The target is acyl carrier protein from Amycolatopsis.

Target sequence: MPSSHPAPAAEEIFDLLTEIGLDAETLAEADSSTRLRADLALSSVETTDLQLELTARFGLAVNLWDTEDYTLGQLAELAGAAVSR

Starting minibinder sequence: SISIERLEIILIAFAEQLVEEISDEDDEEIKSKLENVKKSSGREKIEAAFELLEYLVEKVKDSDNGNEIFNILDFIEYFKEFLA

Folding the sequences together gives this model.
């Protein structure tokens, strides 16, 4: 059987959020449209921690402090693209 | 919970990004304080980082950078509680 699916980056994003300290109830309600600031209300420390992990794990250089409020789906797409290079 | 080693990494990353966002090419004090953070270790690094963050608050407090001020103050409060 062909292995046509790389591990989805979205699953790793959820794992990162757990490691950063978001509780299971919050993550159980999260999906690809969930926004980091508006929906998850990440603190400054949590946002920086996430940004560092996105770089370390995926080579993704994204500014989470920009005016844009990224969704989890956007981060997963960016992370997948960065790893595929 | 976040380890002290991890908090130091996060603190430096936050400070570096804030310096870029404030983007004041005429302020050599920001550059000097950031360099002091990078070359310091242990407790000195944390203290240097607080000095930089406090300076940045003073730099932007009279402007329409309320979001940045909130982020800096939130960061400082978190570290003070953790390192107290």

All structures here are computed, and every binding outcome is a prediction drawn from their interfaces rather than a measurement.

## Variant 1: Glu21Leu and Phe75Gln

The binder bearing Glu21Leu and Phe75Gln is predicted to stick to the target far worse than the parent (the best design so far, here the starting one). In the parent, Glu21 on helix 1 only grazes target Asn63 and Trp65, while Phe75 on helix 4 rests against target Ser44 and Val45. The variant has no reliable docking arrangement. Placing a polar amide beside the valine may be costly, but the two substitutions cannot be judged separately. Neither is kept.

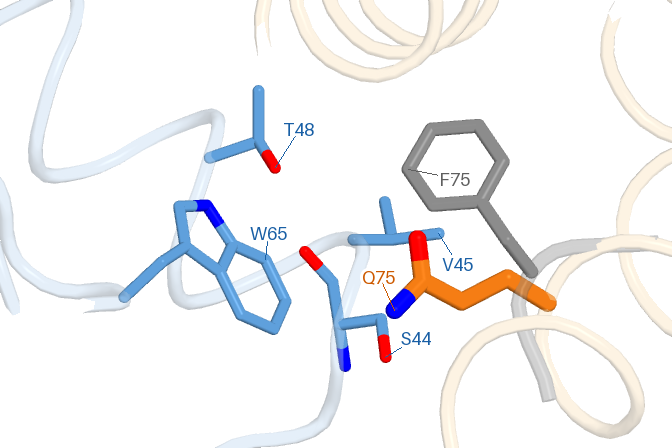
Phe75Gln is overlaid on the parent's pose near target Ser44, Val45, Thr48 and Trp65, with the old side chain gray, the new one orange and target residues blue. Here and below, any dashes link polar atoms that lie close in one sampled model; only those that persist from model to model count as bonds in the text.

## Variant 2: Ile10Leu

Assuming the binder acquires Ile10Leu, the complex is expected to be more stable. Ile10, on helix 1, lies against target Val45, Thr48, Asp49 and Leu52. Leucine keeps all but Val45, which binder Leu7 picks up. Binder Arg6 stops packing against target Glu53 but retains its salt bridges. Leucine branches farther from the backbone and suits helices well, so it may settle more easily onto this surface. This variant becomes the parent.

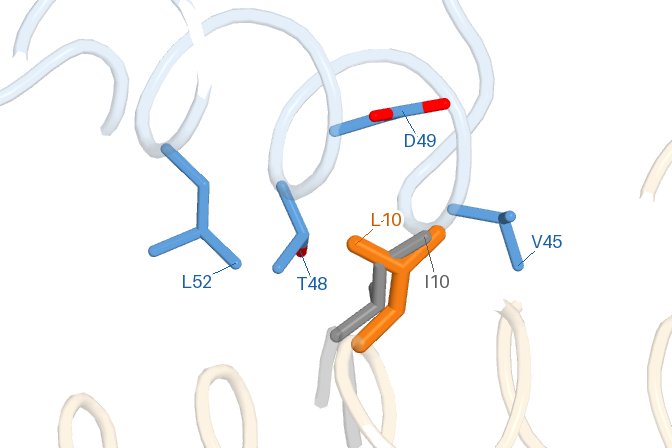
Ile10Leu is shown with target Val45, Thr48, Asp49 and Leu52.

## Variant 3: Phe75Met

With Phe75Met in place, the binder is predicted to underperform the parent by a wide margin. Methionine meets the same target residues as phenylalanine, Ser44 and Val45, so the contacts alone do not explain the drop. A broad, rigid ring may cover this spot better than a slender, flexible chain, even though both are hydrophobic. Phe75 stays.

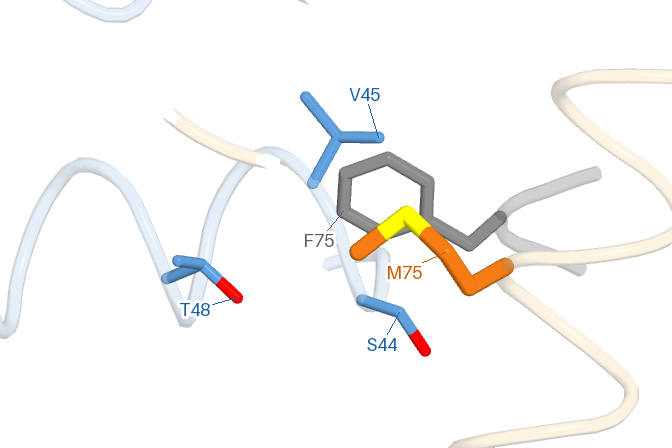
Phe75Met is shown with target Ser44, Val45 and Thr48.

## Variant 4: Arg6Asn and Leu10Val

Consider Arg6Asn with Leu10Val, a pair that sharply worsens predicted binding. On helix 1 of the parent, Arg6 forms salt bridges with target Asp49 and Glu53, and Leu10 covers target Thr48, Asp49 and Leu52. The variant's placement on the target is uncertain. Asparagine has neither arginine's charge nor its reach, and valine is shorter than leucine, so either could contribute. Both are dropped.

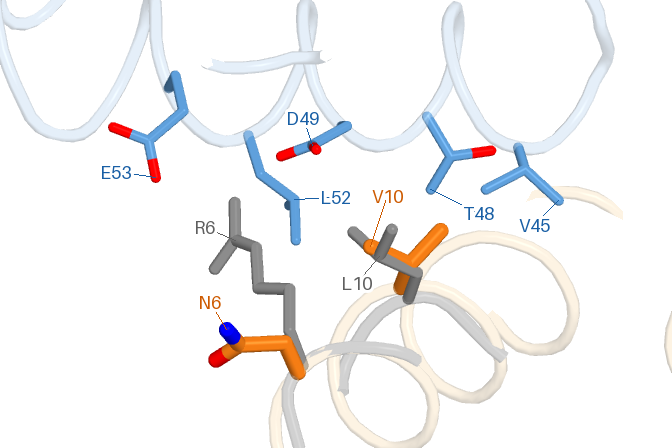
Arg6Asn and Leu10Val are overlaid on the parent's pose near target Val45, Thr48, Asp49, Leu52 and Glu53.

## Variant 5: Asn67Phe

Were the binder to take on Asn67Phe, the expected result would be a loss of binding. Asn67 sits in a binder loop and has no lasting contact with the target. Phenylalanine reaches target Trp65, while binder Leu7 loses touch with target Val45. Aromatic rings often pack well together, but the added contact brings no net benefit here, perhaps because the loop accommodates the ring poorly. The parent is unchanged.

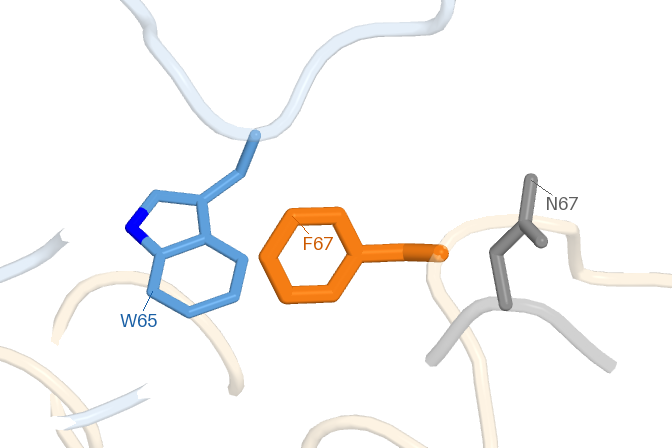
Asn67Phe is shown beside target Trp65, with the parent overlaid on the new pose.

## Variant 6: Arg6Asn and Phe75His

The binder bearing Arg6Asn and Phe75His is predicted to hold the target far more weakly than the parent does, and no dependable pose emerges. Asparagine removes the charge that pairs with target Asp49 and Glu53. Histidine puts a smaller, more polar ring where Phe75 meets target Ser44 and Val45. With both helices altered together, neither substitution can be singled out, and neither is kept.

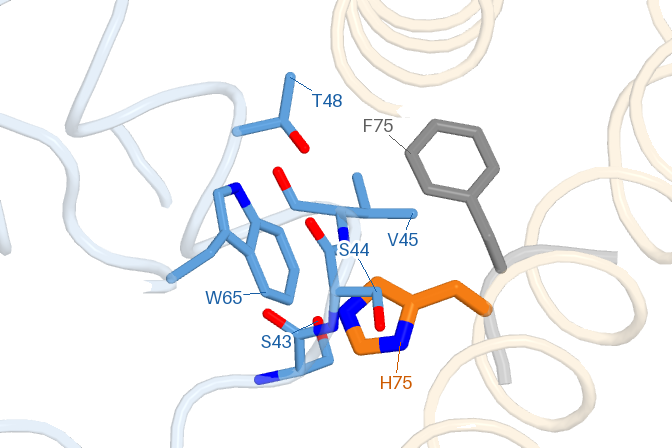
Phe75His is overlaid on the parent's pose near target Ser43, Ser44, Val45, Thr48 and Trp65.

## Variant 7: Arg6Lys

If the binder acquires Arg6Lys, the modelled complex becomes much less stable. Lysine still forms salt bridges with target Asp49 and Glu53, but binder Leu10 no longer touches target Leu52. Positive charge alone therefore seems insufficient. Arginine's longer side chain and flat guanidinium group may span the two acids in a way that also leaves helix 1 well seated. Arg6 stays.

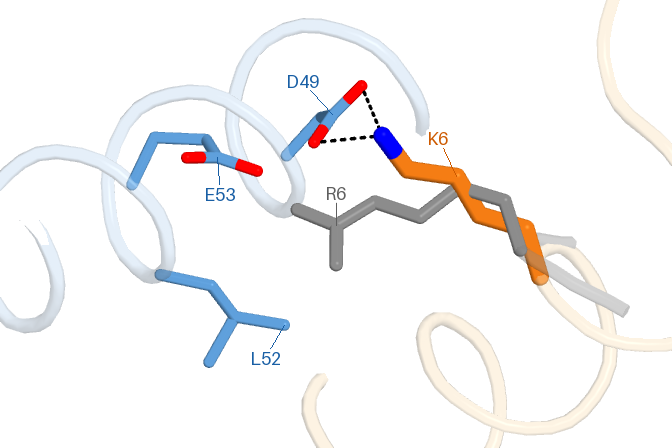
Arg6Lys is shown with target Asp49, Leu52 and Glu53.

## Variant 8: Phe14His

With Phe14His in place, the binder falls far short of the parent in predicted binding. Phe14, on helix 1, nestles against target Ser44 and Trp65, whereas the histidine variant cannot be placed with confidence. The likely reason is that a large nonpolar ring suits the tryptophan, while histidine offers less surface and has nitrogens that need hydrogen-bond partners when buried. Phe14 stays.

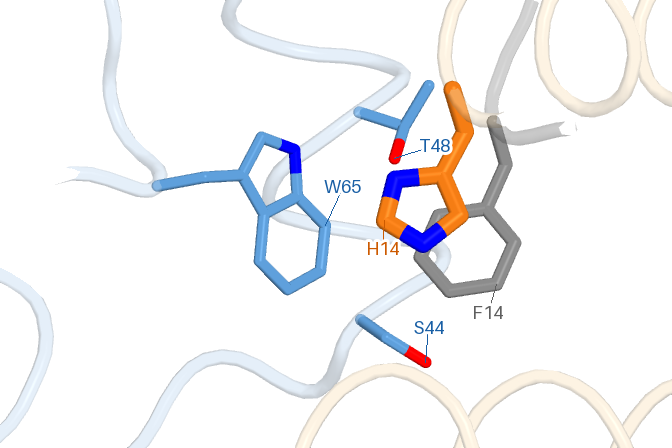
Phe14His is shown with target Ser44, Thr48 and Trp65.

## Variant 9: Glu21Trp

Consider Glu21Trp, which is expected to weaken binding greatly. In the current parent, Glu21 hydrogen-bonds to target Asn63. Tryptophan gives that up and leans on target Trp65, and binder Gln17 also loses its hydrogen bond to Asn63. The bulky ring may crowd this edge of the interface, costing more than the new packing returns. It is not carried forward.

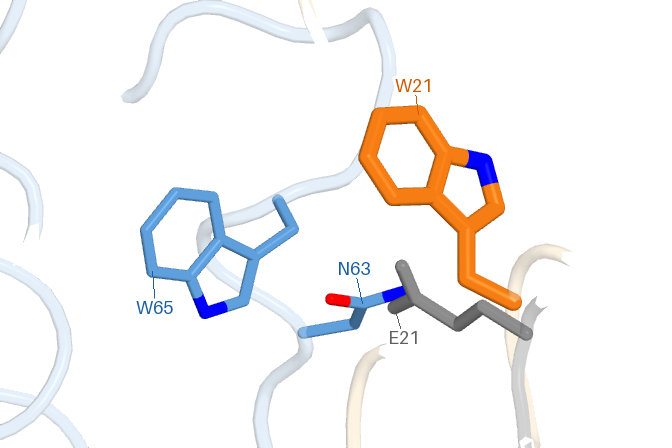
Glu21Trp is shown with target Asn63 and Trp65.

## Variant 10: Tyr78Thr

Were the binder to take on Tyr78Thr, the prediction would be essentially no change in binding. Threonine on helix 4 touches target Val45 just as tyrosine does, although binder Leu7 comes away from that valine. A small side chain with a methyl group apparently suffices here, and the Leu7 contact looks dispensable. With no clear gain, the parent keeps Tyr78.

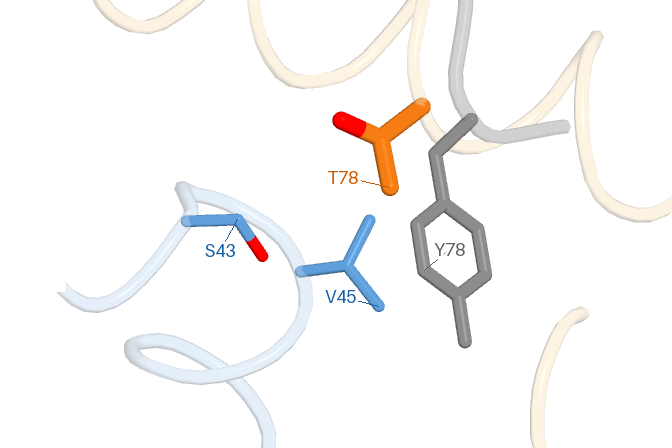
Tyr78Thr is shown with target Ser43 and Val45.

## Variant 11: Asn71Val

The binder bearing Asn71Val is predicted to grip the target less well than the parent does. On helix 4, both residues make a backbone hydrogen bond to target Ser44 and lie against target Trp65, so the contacts give no explanation. Valine may fit the helix less comfortably, or a polar amide may simply be a better neighbor for the serine. Asn71 stays.

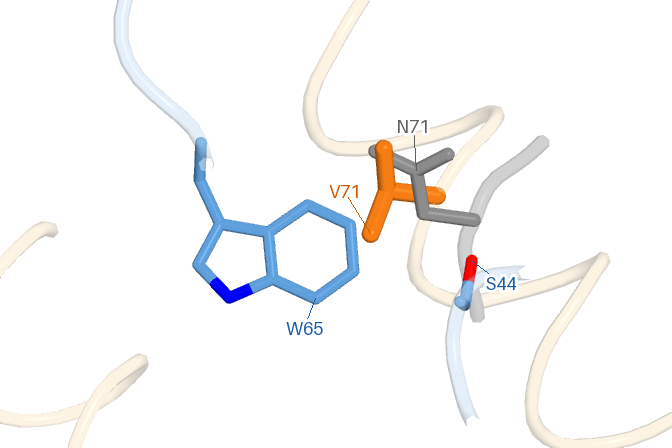
Asn71Val is shown with target Ser44 and Trp65.

## Variant 12: Leu10Tyr and Asp74Ile

Assuming the binder acquires Leu10Tyr and Asp74Ile, the complex is expected to be far less stable, and its geometry is uncertain. Tyrosine may be too large for the place Leu10 occupies against target Thr48, Asp49 and Leu52. On helix 4, Asp74 sits against target Ser44 and hydrogen-bonds to both its backbone and its side chain, which an isoleucine side chain cannot do. Either substitution could be responsible, and both are dropped.

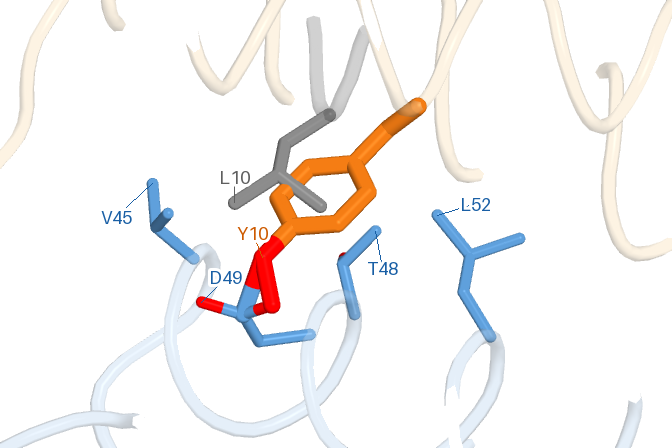
Leu10Tyr is shown with target Val45, Thr48, Asp49 and Leu52.

## Variant 13: Glu21Tyr

With Glu21Tyr in place, the binder is predicted to underperform the parent. Glutamate's hydrogen bond to target Asn63 gives way to a glancing contact with the same residue. The decline is smaller than with tryptophan, consistent with large rings being awkward at this position and the largest being the most awkward. Tyrosine is not kept.

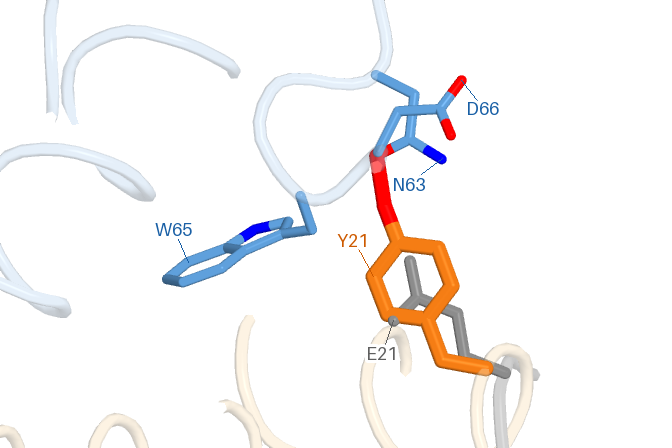
Glu21Tyr is shown with target Asn63, Trp65 and Asp66.

## Variant 14: Gln17Lys

Consider Gln17Lys, which worsens computed binding. Gln17, on helix 1, hydrogen-bonds to target Gln51 and Asn63 and lies along target Trp65. Lysine retains only the tryptophan contact. A glutamine amide can both donate and accept hydrogen bonds, whereas lysine's amine only donates, which may make it a poorer match for the target's amides. Gln17 stays.

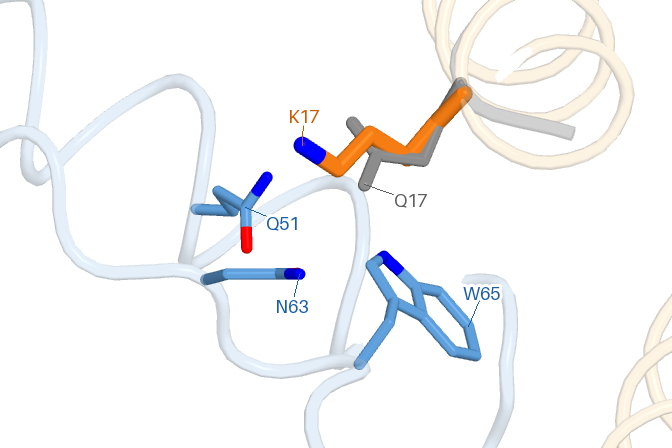
Gln17Lys is shown with target Gln51, Asn63 and Trp65.

## Variant 15: Leu18Ile and Asn67Phe

Were the binder to take on Leu18Ile and Asn67Phe together, the predicted result would be an improvement in binding. Phe67 again brings the loop into contact with target Trp65. Position 18, on helix 1, makes no sustained target contact as either leucine or isoleucine.

Asn67Phe alone is unfavorable on this same parent, so Leu18Ile makes the difference, perhaps by adjusting the binder's internal packing. Whether it would help without Phe67 is unknown. Both substitutions pass into the new parent.

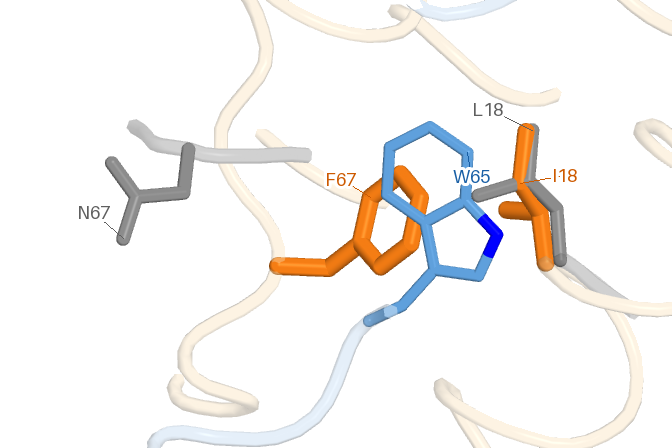
Leu18Ile and Asn67Phe are shown with target Trp65, with the previous parent overlaid on the new pose.

## Variant 16: Arg6Tyr and Leu7Tyr

The binder bearing Arg6Tyr and Leu7Tyr is expected to stick far worse than the parent, and it finds no convincing pose. Tyrosine cannot reproduce the salt bridges from Arg6 to target Asp49 and Glu53. Leu7 has no persistent target contact in this parent, though a larger ring there could disturb the packing of helix 1. The result fits a need for arginine without isolating it. Neither substitution is kept.

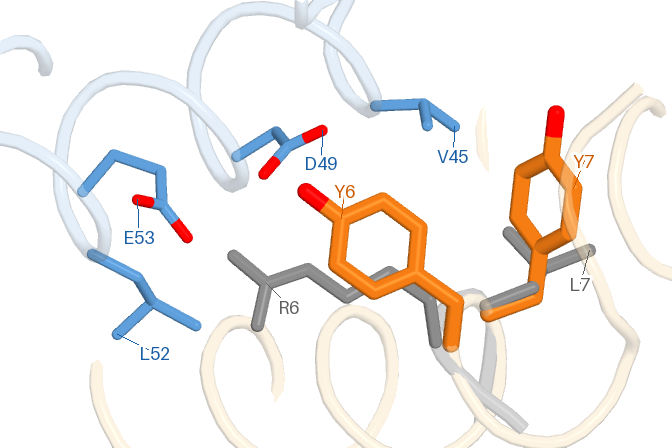
Arg6Tyr and Leu7Tyr are overlaid on the parent's pose near target Val45, Asp49, Leu52 and Glu53.

## Variant 17: Leu73Lys

If the binder acquires Leu73Lys, the modelled complex becomes less stable. Neither residue at this helix 4 position engages the target, so interface contacts do not account for the result. Leucine may help support the helix that presents binder Asn71, Asp74 and Phe75, a job less suited to a charged side chain. Leu73 stays.

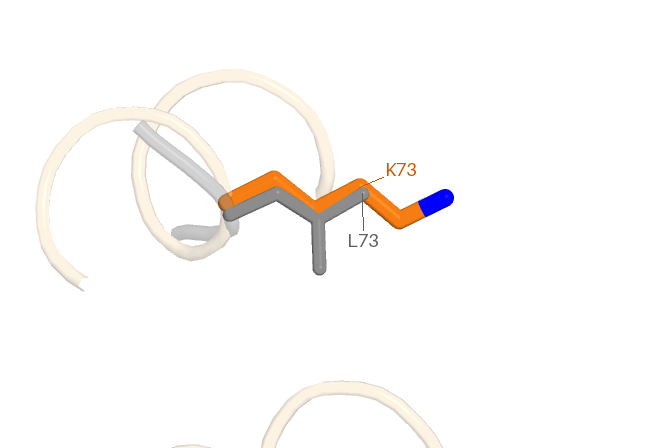
Leu73Lys is shown with no target residue close enough to be drawn.

## Variant 18: Glu21Asn

With Glu21Asn in place, the binder is predicted to outperform the parent. Asparagine only brushes target Asn63 and Trp65, and the hydrogen bonds to Asn63 from both position 21 and binder Gln17 disappear. Meanwhile, binder Asp74 gains contact with target Ser43.

The Asn63 bonds thus appear expendable, and their loss is unlikely to be the whole reason tryptophan and tyrosine fare poorly. A small, neutral side chain may avoid crowding while removing negative charge near an acidic target. This variant becomes the parent.

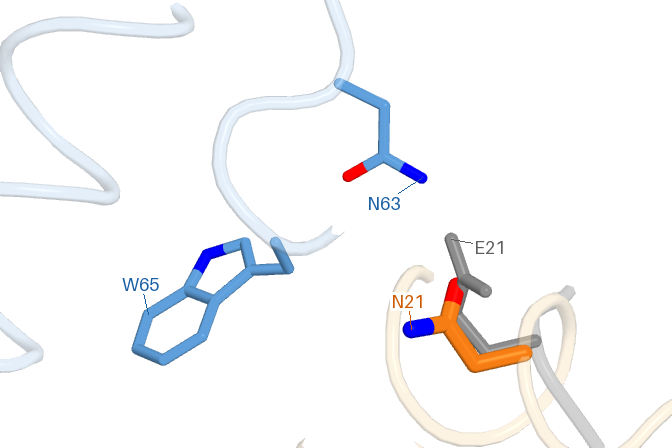
Glu21Asn is shown with target Asn63 and Trp65.

## The best design

The best design overall carries Ile10Leu, Leu18Ile, Glu21Asn and Asn67Phe. It is predicted to bind far better than the starting binder, with a confidently modelled interface.

Final sequence: SISIERLEILLIAFAEQIVENISDEDDEEIKSKLENVKKSSGREKIEAAFELLEYLVEKVKDSDNGFEIFNILDFIEYFKEFLA

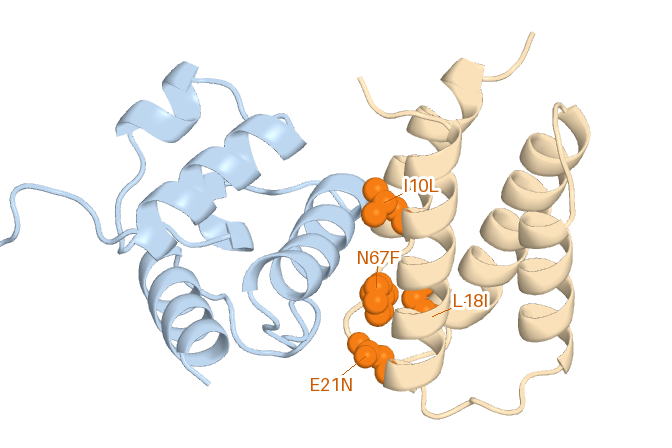
The final complex is shown with the target pale blue, the binder pale orange and side chains that differ from the start as orange spheres.

## What the target wants

The predictions favor a binder that holds the target helix spanning Ser44 to Glu53 and also packs around target Trp65. On binder helix 1, they favor arginine at 6 for target Asp49 and Glu53, and leucine at 10 for target Thr48, Asp49 and Leu52. They also favor phenylalanine at 14 against target Ser44 and Trp65, and glutamine at 17 to hydrogen-bond with target Gln51. Binder Leu7 and Ala13 add contacts with target Val45 and Leu52, respectively.

On binder helix 4, phenylalanine is preferred at 75, over target Ser44 and Val45. Polar Asn71 and Asp74 hydrogen-bond to that serine, although Asp74 is never varied alone. Position 78 tolerates tyrosine or threonine. At the periphery, the predictions favor a small, neutral amide at 21, and Phe67 only in company with Ile18.

The substitutions to avoid, by these predictions, are large aromatics at 21, valine at 71, lysine at 17 or 73, and seemingly conservative swaps at the main contacts: Arg6Lys, Phe14His and Phe75Met.